Scientist: The target is a WGR domain-containing protein from unclassified Sphingopyxis: MGSIEKYLTSPNDQEQVVISKRDDATFTFQRRWRDGTGWGPLGPECGIYDSALTAETEAMQQVPWMAKLRQ

The starting antibody Fv, numbered sequentially along each chain, is: VH: QVQLQQPGTDLVKPGASVKLSCKASGYDFTKTAMHWVKQRPGQGLEWIGNINPTTSGENQNEKFKNKATLTVDKSSSTAYMHLSSLTSEDSAVYYCAIAYDGSEYWGQGTTLTVSS VL: DIVMTQSQKFMSTSVGDRVSVTCKASQNINSAVAWYQQKPGQSPKALIYSASIRFSGVPDRFTGSGSGTDFTLTISDVQSEDLTEYFCEQYFSWPFTFGGGTKLEIK

Here is the predicted structure of the unmutated complex.
């Protein structure tokens, strides 16, 4: 994985979406969940996008708590 | 200052189609998905679907897959819902709604009446 | 689809009372529940999200609780304007679904 652009954490602090820049300069998002006091492993890459903004807006559409509660 | 403006009423004939509008103001239209909700007496509230204003990607309730089509016009900050092959079962109040800045905003709803 | 059941369609209460509206999900939905108030002729107003977190501007007398399948909206010190209809909604998975509603009415 290239570099992390942004972390988006649910209001109850139990789930997170991670926006990442890939080595080929494309972008993706991945989900993870609390595992005790830490974070569990990152889930699969959910799409390949041409910008971090597009990856974030797709996460807001595809991830139910984000679609309900984001911003 | 966030507002979602919907026409108050629309009267249409069975078998026709209608395009309901929701004009957004007071926020960046591209920042959050637009949701559509149907309300009939006796059937309660039903989530129809949502649309990503940037990509036009949708999540659709399968119940409405062949009834409702969601679109946006970014240049006018307006979301649309096209309802086809109208029957009396489509008579309802239709709301648009968003989540923005820690709050939810709902339009006042369009009352659609399908009557011969 | 996840079914949200509000078993009490009507509940009688009095101004100043404490009343609890319940909602049961057909499967575990963690805390992905919102509560809405709707007055006649108006659009729904969001009260609670994540089962227990109030939306901005919602009075302290509205509290939410529960996780998993059983959820409760509690109104303490009921005011006359609270005598209206309440809905739960799950947003755990697509499609989002609502409970059938509970009307609070004067005793």
């Amino acid at each position: 994985m290239g570099s992390i652009e942004k972390y988006l954490t649910s209001p109850n602090d139990q789930e997170q979406v991670v926006i990442s820049k890939r080595d080929d300069a494309t972008f993706t998002f991945q989900r993870r969940w609390r595992d005790g006091t830490g974070w569990g492993p990152l889930g699969p890459e959910c799409g390949i996008y041409d910008s971090a903004l597009t990856a974030e807006t797709e996460a807001m559409q595809q991830v139910p708590w984000m679609a309900k509660l984001r911003q | 200052q966030v507002q979602l403006q919907q026409p108050g009423t629309d009267l249409v004939k069975p078998g026709a189609s209608v395009k309901l509008s929701c004009k957004a103001s007071g926020y960046d239209f591209t920042k959050t998905a637009m949701h559509w909700v149907k309300q009939r007496p006796g059937q309660g509230l039903e989530w129809i679907g949502n649309i990503n204003p940037t990509t036009s990607g949708e999540n659709q309730n399968e119940k409405f897959k062949n009834k409702a089509t969601l679109t946006v016009d970014k240049s006018s900050s307006t979301a649309y819902m096209h309802l086809s092959s109208l029957t009396s079962e489509d008579s309802a109040v239709y709301y648009c709604a968003i989540a923005y800045d820690g709050s939810e905003y709902w339009g006042q709803g369009t009352t659609l009446t399908v009557s011969s | 689809d996840i079914v949200m059941t509000q078993s009490q369609k009507f509940m009688s209460t009095s101004v100043g009372d404490r009343v609890s509206v319940t909602c049961k999900a057909s499967q575990n939905i963690n805390s992905a529940v919102a509560w809405y108030q709707q007055k006649p002729g108006q659009s729904p107003k969001a009260l609670i999200y994540s089962a227990s977190i109030r939306f901005s501007g919602v009075p302290d007398r509205f509290t939410g609780s529960g996780s998993g399948t059983d959820f409760t909206l509690t109104i303490s010190d009921v005011q006359s304007e609270d005598l209206t209809e309440y809905f739960c909604e799950q947003y755990f998975s697509w499609p989002f679904t609502f409970g059938g509603g509970t009307k609070l009415e004067i005793k």

Every structure and binding effect we discuss is computed rather than measured.

Does light-chain W94L leave binding intact?

Colleague: No, it is predicted to impair binding. In CDR-L3, W94 hydrogen-bonds to the backbone of target Q62 and rests against target P64 and A67. The candidate cannot be placed reliably, but leucine is smaller and has no side-chain donor, so it probably gives up both the bond and some packing.

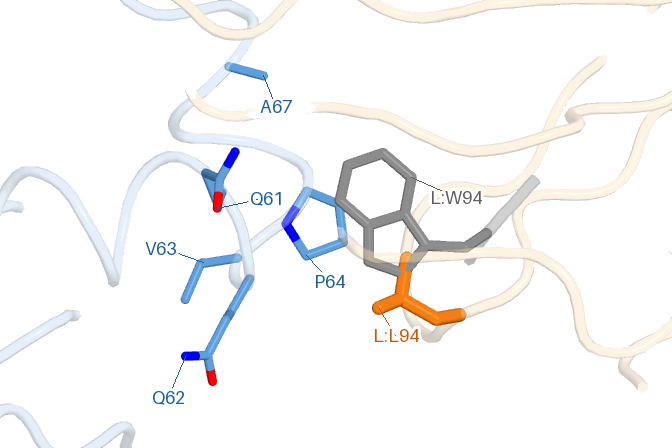
Light-chain W94L near target Q62, P64 and A67, with the old side chain gray, the new one orange and target residues blue. Throughout, dashed lines are the polar contacts of just the one model drawn; the text goes by what most predictions agree on, which may be fewer bonds.

Scientist: How does light-chain Y91I alter the interaction?

Colleague: The modelled interaction is diminished. Y91, also in CDR-L3, lies against target W65, K68 and L69. Isoleucine's position is uncertain, but the result suggests that a hydrophobic side chain alone cannot replace the broad ring.

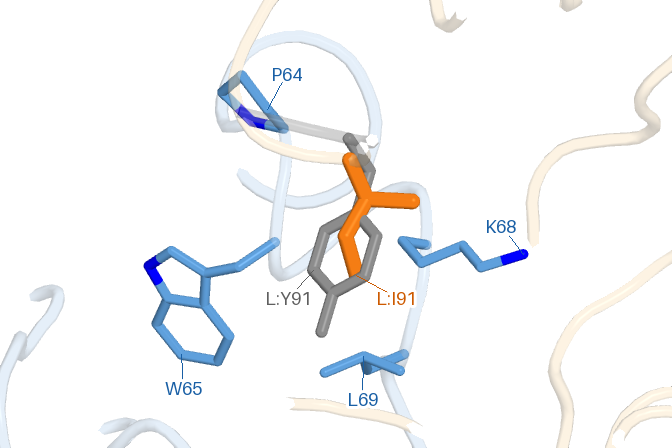
Light-chain Y91I, overlaid on the incumbent's pose, with target W65, K68 and L69.

Scientist: What does light-chain W94N do to affinity?

Colleague: It lowers the predicted affinity. Asparagine could in principle donate a hydrogen bond to target Q62, though no dependable structure shows one. Since leucine also loses, the large indole surface against target P64 and A67 probably matters.

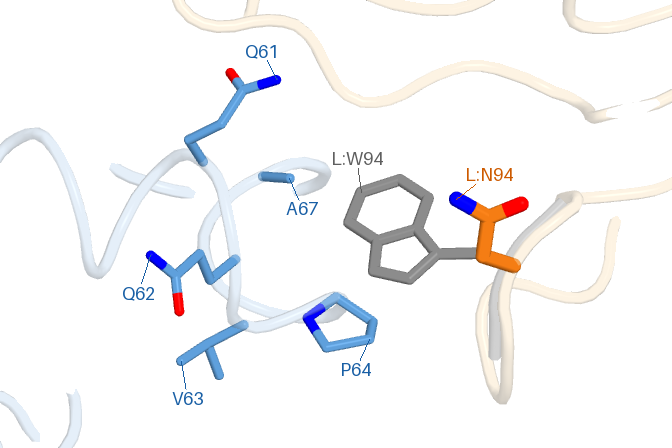
Light-chain W94N, overlaid on the incumbent's pose, with target Q62, P64 and A67.

Scientist: If heavy-chain E104L were made, would binding suffer?

Colleague: Yes, it is expected to suffer. E104 in CDR-H3 forms a salt bridge with target K68. The new arrangement is unclear, but leucine carries no charge, which likely leaves that lysine less well compensated.

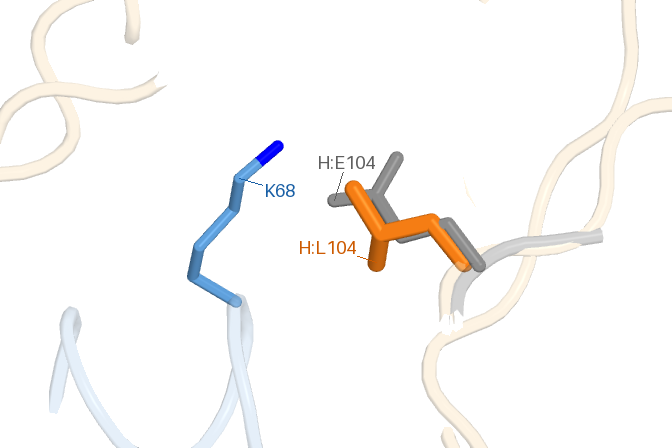
Heavy-chain E104L, overlaid on the incumbent's pose, with target K68.

Scientist: Does binding survive heavy-chain N59H?

Colleague: Yes, predicted binding is essentially untouched. N59 in CDR-H2 hydrogen-bonds to the backbone of target Q61, whereas histidine leans against that residue. The new packing seems to offset the lost bond, and with no net gain the incumbent keeps asparagine.

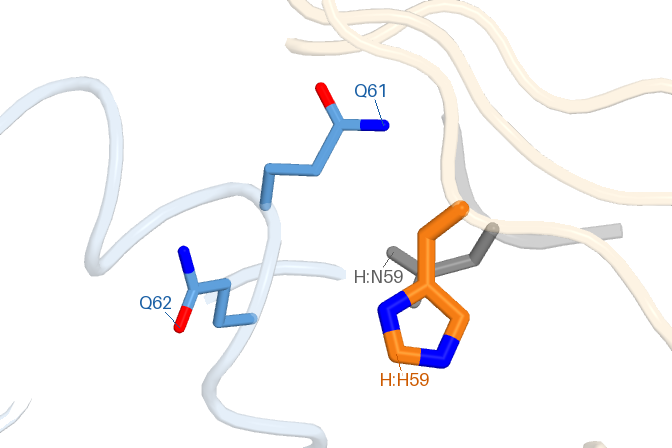
Heavy-chain N59H beside target Q61 and Q62.

Scientist: How does the interaction respond to heavy-chain T55H?

Colleague: It is diminished in the prediction. T55 in CDR-H2 sits against target E58 and hydrogen-bonds to it. There is no trustworthy placement for histidine, whose bulkier ring may not fit where the short hydroxyl-bearing side chain does.

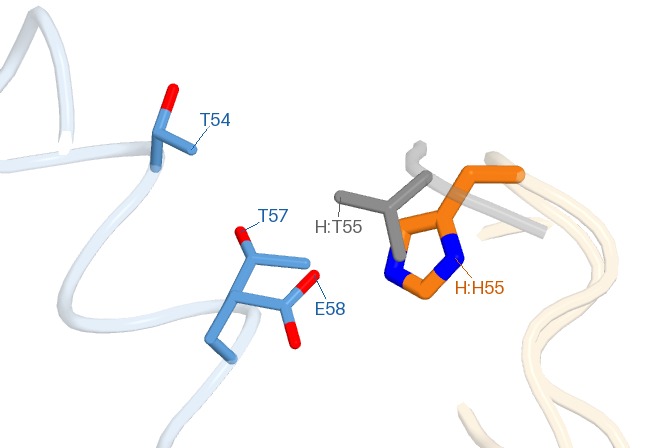
Heavy-chain T55H beside target T54, T57 and E58.

Scientist: What happens to affinity with light-chain Y91T?

Colleague: Computed affinity falls. The candidate's contacts are unresolved, but threonine is probably too short to span target W65, K68 and L69 as tyrosine does. Keeping a hydroxyl appears not to make up for the ring.

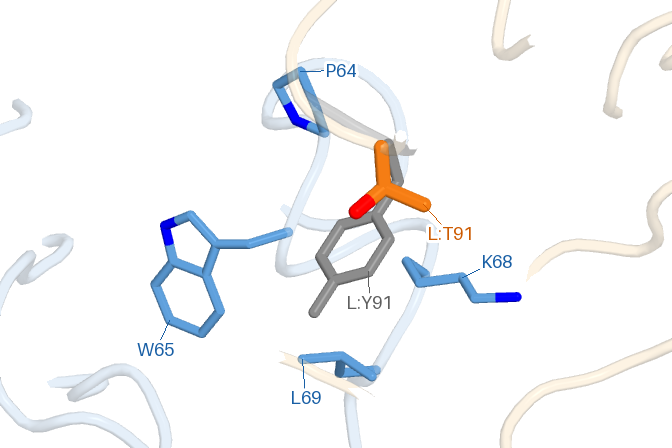
Light-chain Y91T, overlaid on the incumbent's pose, with target W65, K68 and L69.

Scientist: Would light-chain F96Q hurt binding?

Colleague: Yes, modelled binding suffers. F96 in CDR-L3 presses against target P64 and K68. Glutamine cannot be located with confidence, but a flexible, polar amide is plausibly a poorer partner for a proline ring and the hydrocarbon stem of a lysine.

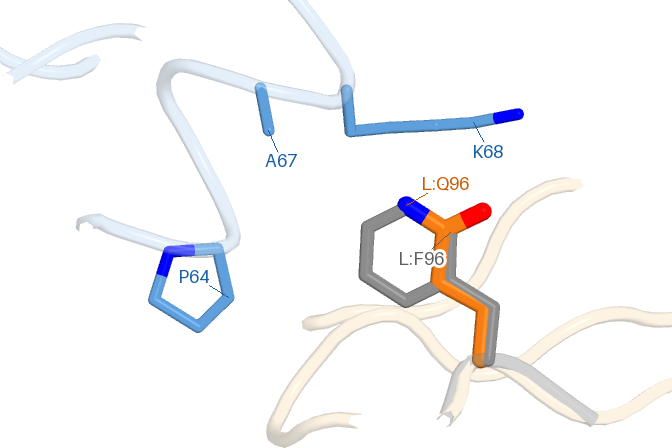
Light-chain F96Q, overlaid on the incumbent's pose, with target P64, A67 and K68.

Scientist: Does heavy-chain N52L leave binding intact?

Colleague: Yes, and it is predicted to improve it. N52 in CDR-H2 hydrogen-bonds to the backbone of target T57, and meets target Q61 through packing and a backbone hydrogen bond. Leucine loses those bonds and settles against both residues.

Polar groups must shed water to bond at an interface, so nonpolar cover may be the better bargain on this helical stretch. This candidate becomes the incumbent.

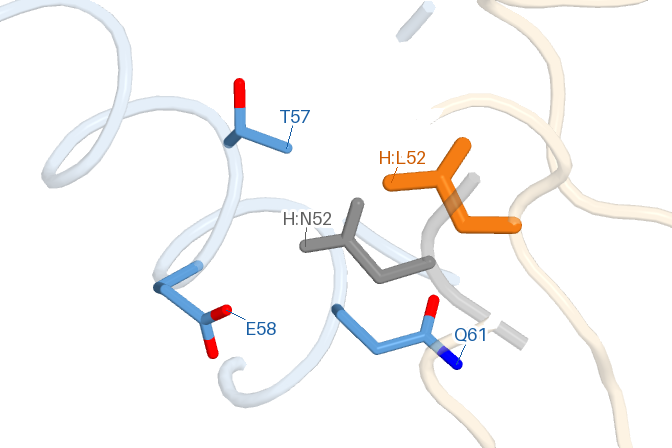
Heavy-chain N52L beside target T57, E58 and Q61.

Scientist: How does light-chain Y91P change the interaction?

Colleague: The computed interaction is greatly diminished. No reliable structure emerges, but proline cannot match tyrosine's reach across target W65, K68 and L69. It also restricts the backbone and removes an amide hydrogen, which may distort CDR-L3.

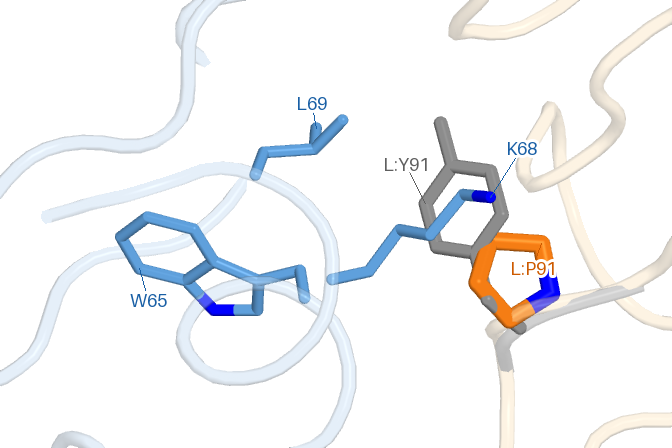
Light-chain Y91P, overlaid on the incumbent's pose, with target W65, K68 and L69.

Scientist: What does light-chain Y91K do to affinity?

Colleague: It sharply lowers the expected affinity. The geometry is again uncertain, though a positive charge near target K68 could be repelled. Isoleucine, threonine, proline and lysine all lack the aromatic ring, so losing its packing is the simplest shared explanation.

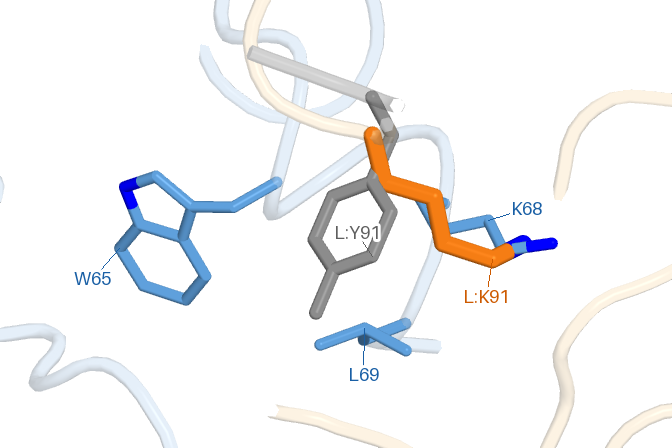
Light-chain Y91K, overlaid on the incumbent's pose, with target W65, K68 and L69.

Scientist: If light-chain S31G were made, would binding suffer?

Colleague: No, predicted binding actually improves greatly. This CDR-L1 position only grazes target N12 as either serine or glycine, but neighbouring light-chain N30 gains a backbone hydrogen bond to N12.

Glycine allows backbone angles that other residues disfavor, so it may let the loop sit more closely against the target. The mutation joins heavy-chain N52L in the incumbent.

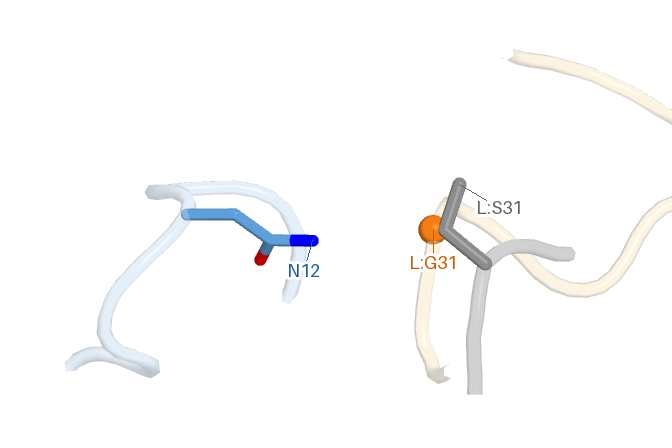
Light-chain S31G beside target N12.

Scientist: Is binding preserved with light-chain Y49I?

Colleague: No, it is predicted to be badly impaired. Y49 is a framework residue that contacts target P11 in a loop and L69 in a helix. Isoleucine keeps L69 and picks up target K68, but loses P11. The longer ring seems valuable for bridging loop and helix.

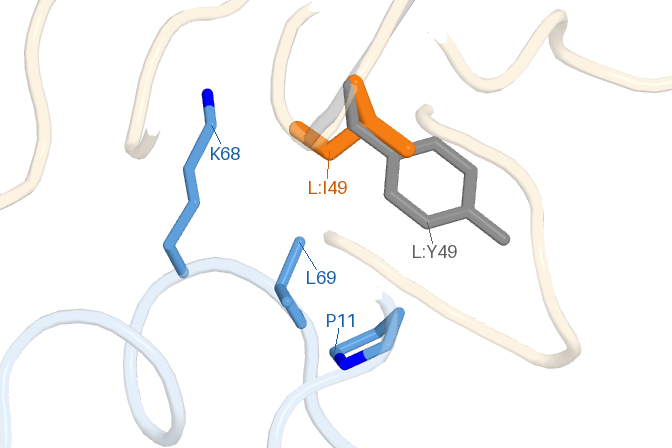
Light-chain Y49I beside target P11, K68 and L69.

Scientist: How does heavy-chain K31T alter the interaction?

Colleague: It leaves the modelled interaction about the same. Either side chain at this CDR-H1 position merely brushes target Q71, so there is apparently little to gain or lose. The incumbent keeps lysine.

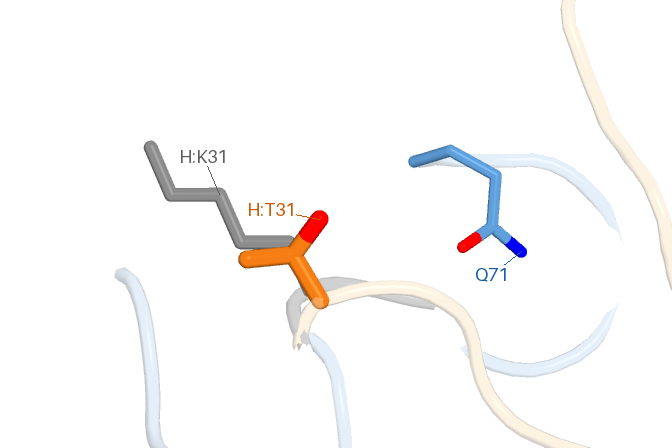
Heavy-chain K31T beside target Q71.

Scientist: What effect does light-chain F96L have on affinity?

Colleague: Computed affinity drops steeply. Leucine scarcely reaches target P64 and K68, where phenylalanine fits closely, and heavy-chain Y100 also loses its packing against target Q71. Together with the glutamine result, this suggests that the site needs the ring's size and shape as well as its nonpolar character.

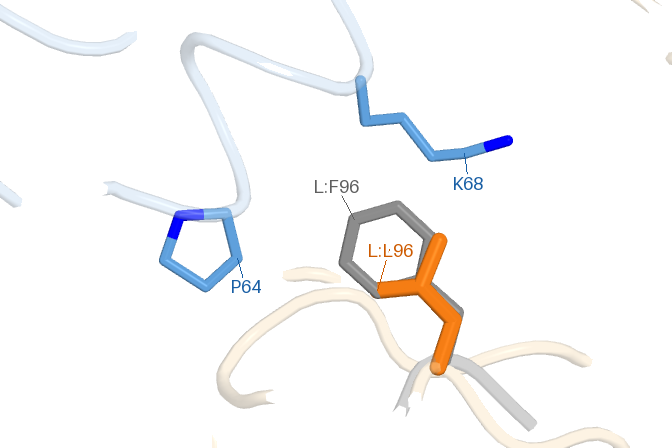
Light-chain F96L beside target P64 and K68.

Scientist: Would binding suffer with heavy-chain E58T?

Colleague: No, it is expected to improve. This CDR-H2 position has only glancing contact with target Q61 before and after, and the gains lie elsewhere. Heavy-chain T32 now hydrogen-bonds to the backbone of target R70, heavy-chain L52 meets target M60, and heavy-chain T54 rests on target T57.

The heavy-chain loops may be seated differently, though the local contacts do not explain why. The mutation is carried forward.

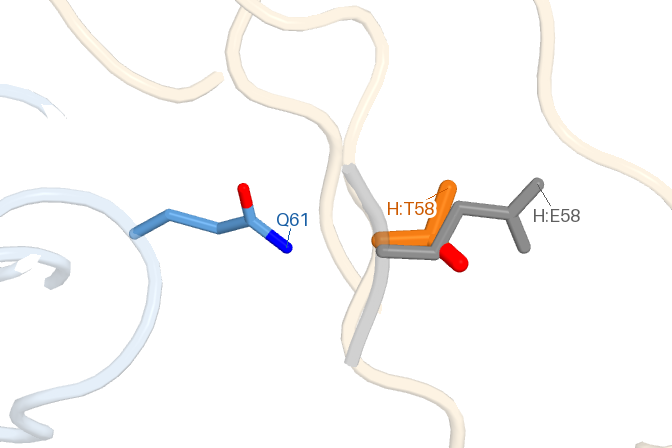
Heavy-chain E58T beside target Q61.

Scientist: Which design is best overall?

Colleague: The one with heavy-chain N52L+E58T and light-chain S31G. It is predicted to bind far better than the starting design, and its interface is modelled with confidence. Its sequence is: VH: QVQLQQPGTDLVKPGASVKLSCKASGYDFTKTAMHWVKQRPGQGLEWIGNILPTTSGTNQNEKFKNKATLTVDKSSSTAYMHLSSLTSEDSAVYYCAIAYDGSEYWGQGTTLTVSS VL: DIVMTQSQKFMSTSVGDRVSVTCKASQNINGAVAWYQQKPGQSPKALIYSASIRFSGVPDRFTGSGSGTDFTLTISDVQSEDLTEYFCEQYFSWPFTFGGGTKLEIK

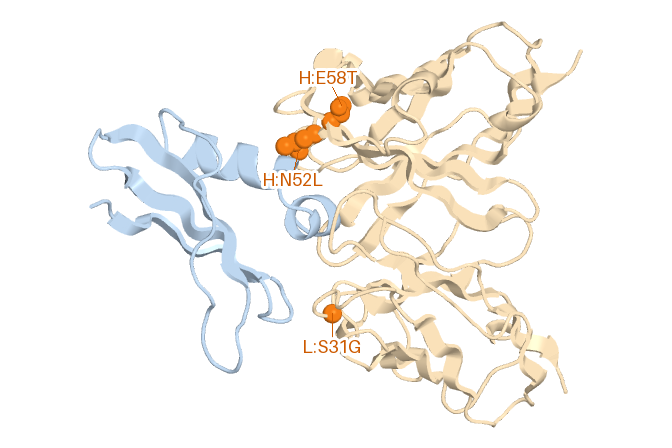
The whole final complex, with the target pale blue, the binder pale orange and the side chains that differ from the start as orange spheres.

Scientist: What does this target want from a binder?

Colleague: The predictions favor large aromatic side chains around the target's helical stretch from P64 to L69. Light-chain Y91 covers target W65, K68 and L69, light-chain W94 and F96 both meet target P64, and light-chain Y49 links target L69 to P11. They also favor charged and polar partners for target K68, which forms salt bridges with heavy-chain E104 and light-chain E89 and a hydrogen bond with light-chain Y36. Of those partners, only E104 is tested by mutation.

Around that core, they favor leucine at heavy-chain 52 against target M60 and Q61, threonine at heavy-chain 58, and glycine at light-chain 31, where the loop backbone bonds to target N12. Heavy-chain 31 tolerates threonine and heavy-chain 59 tolerates histidine. They advise against replacing the light-chain rings with non-aromatic residues, even hydrophobic ones, removing the charge at heavy-chain 104, or putting a bulky histidine at heavy-chain 55.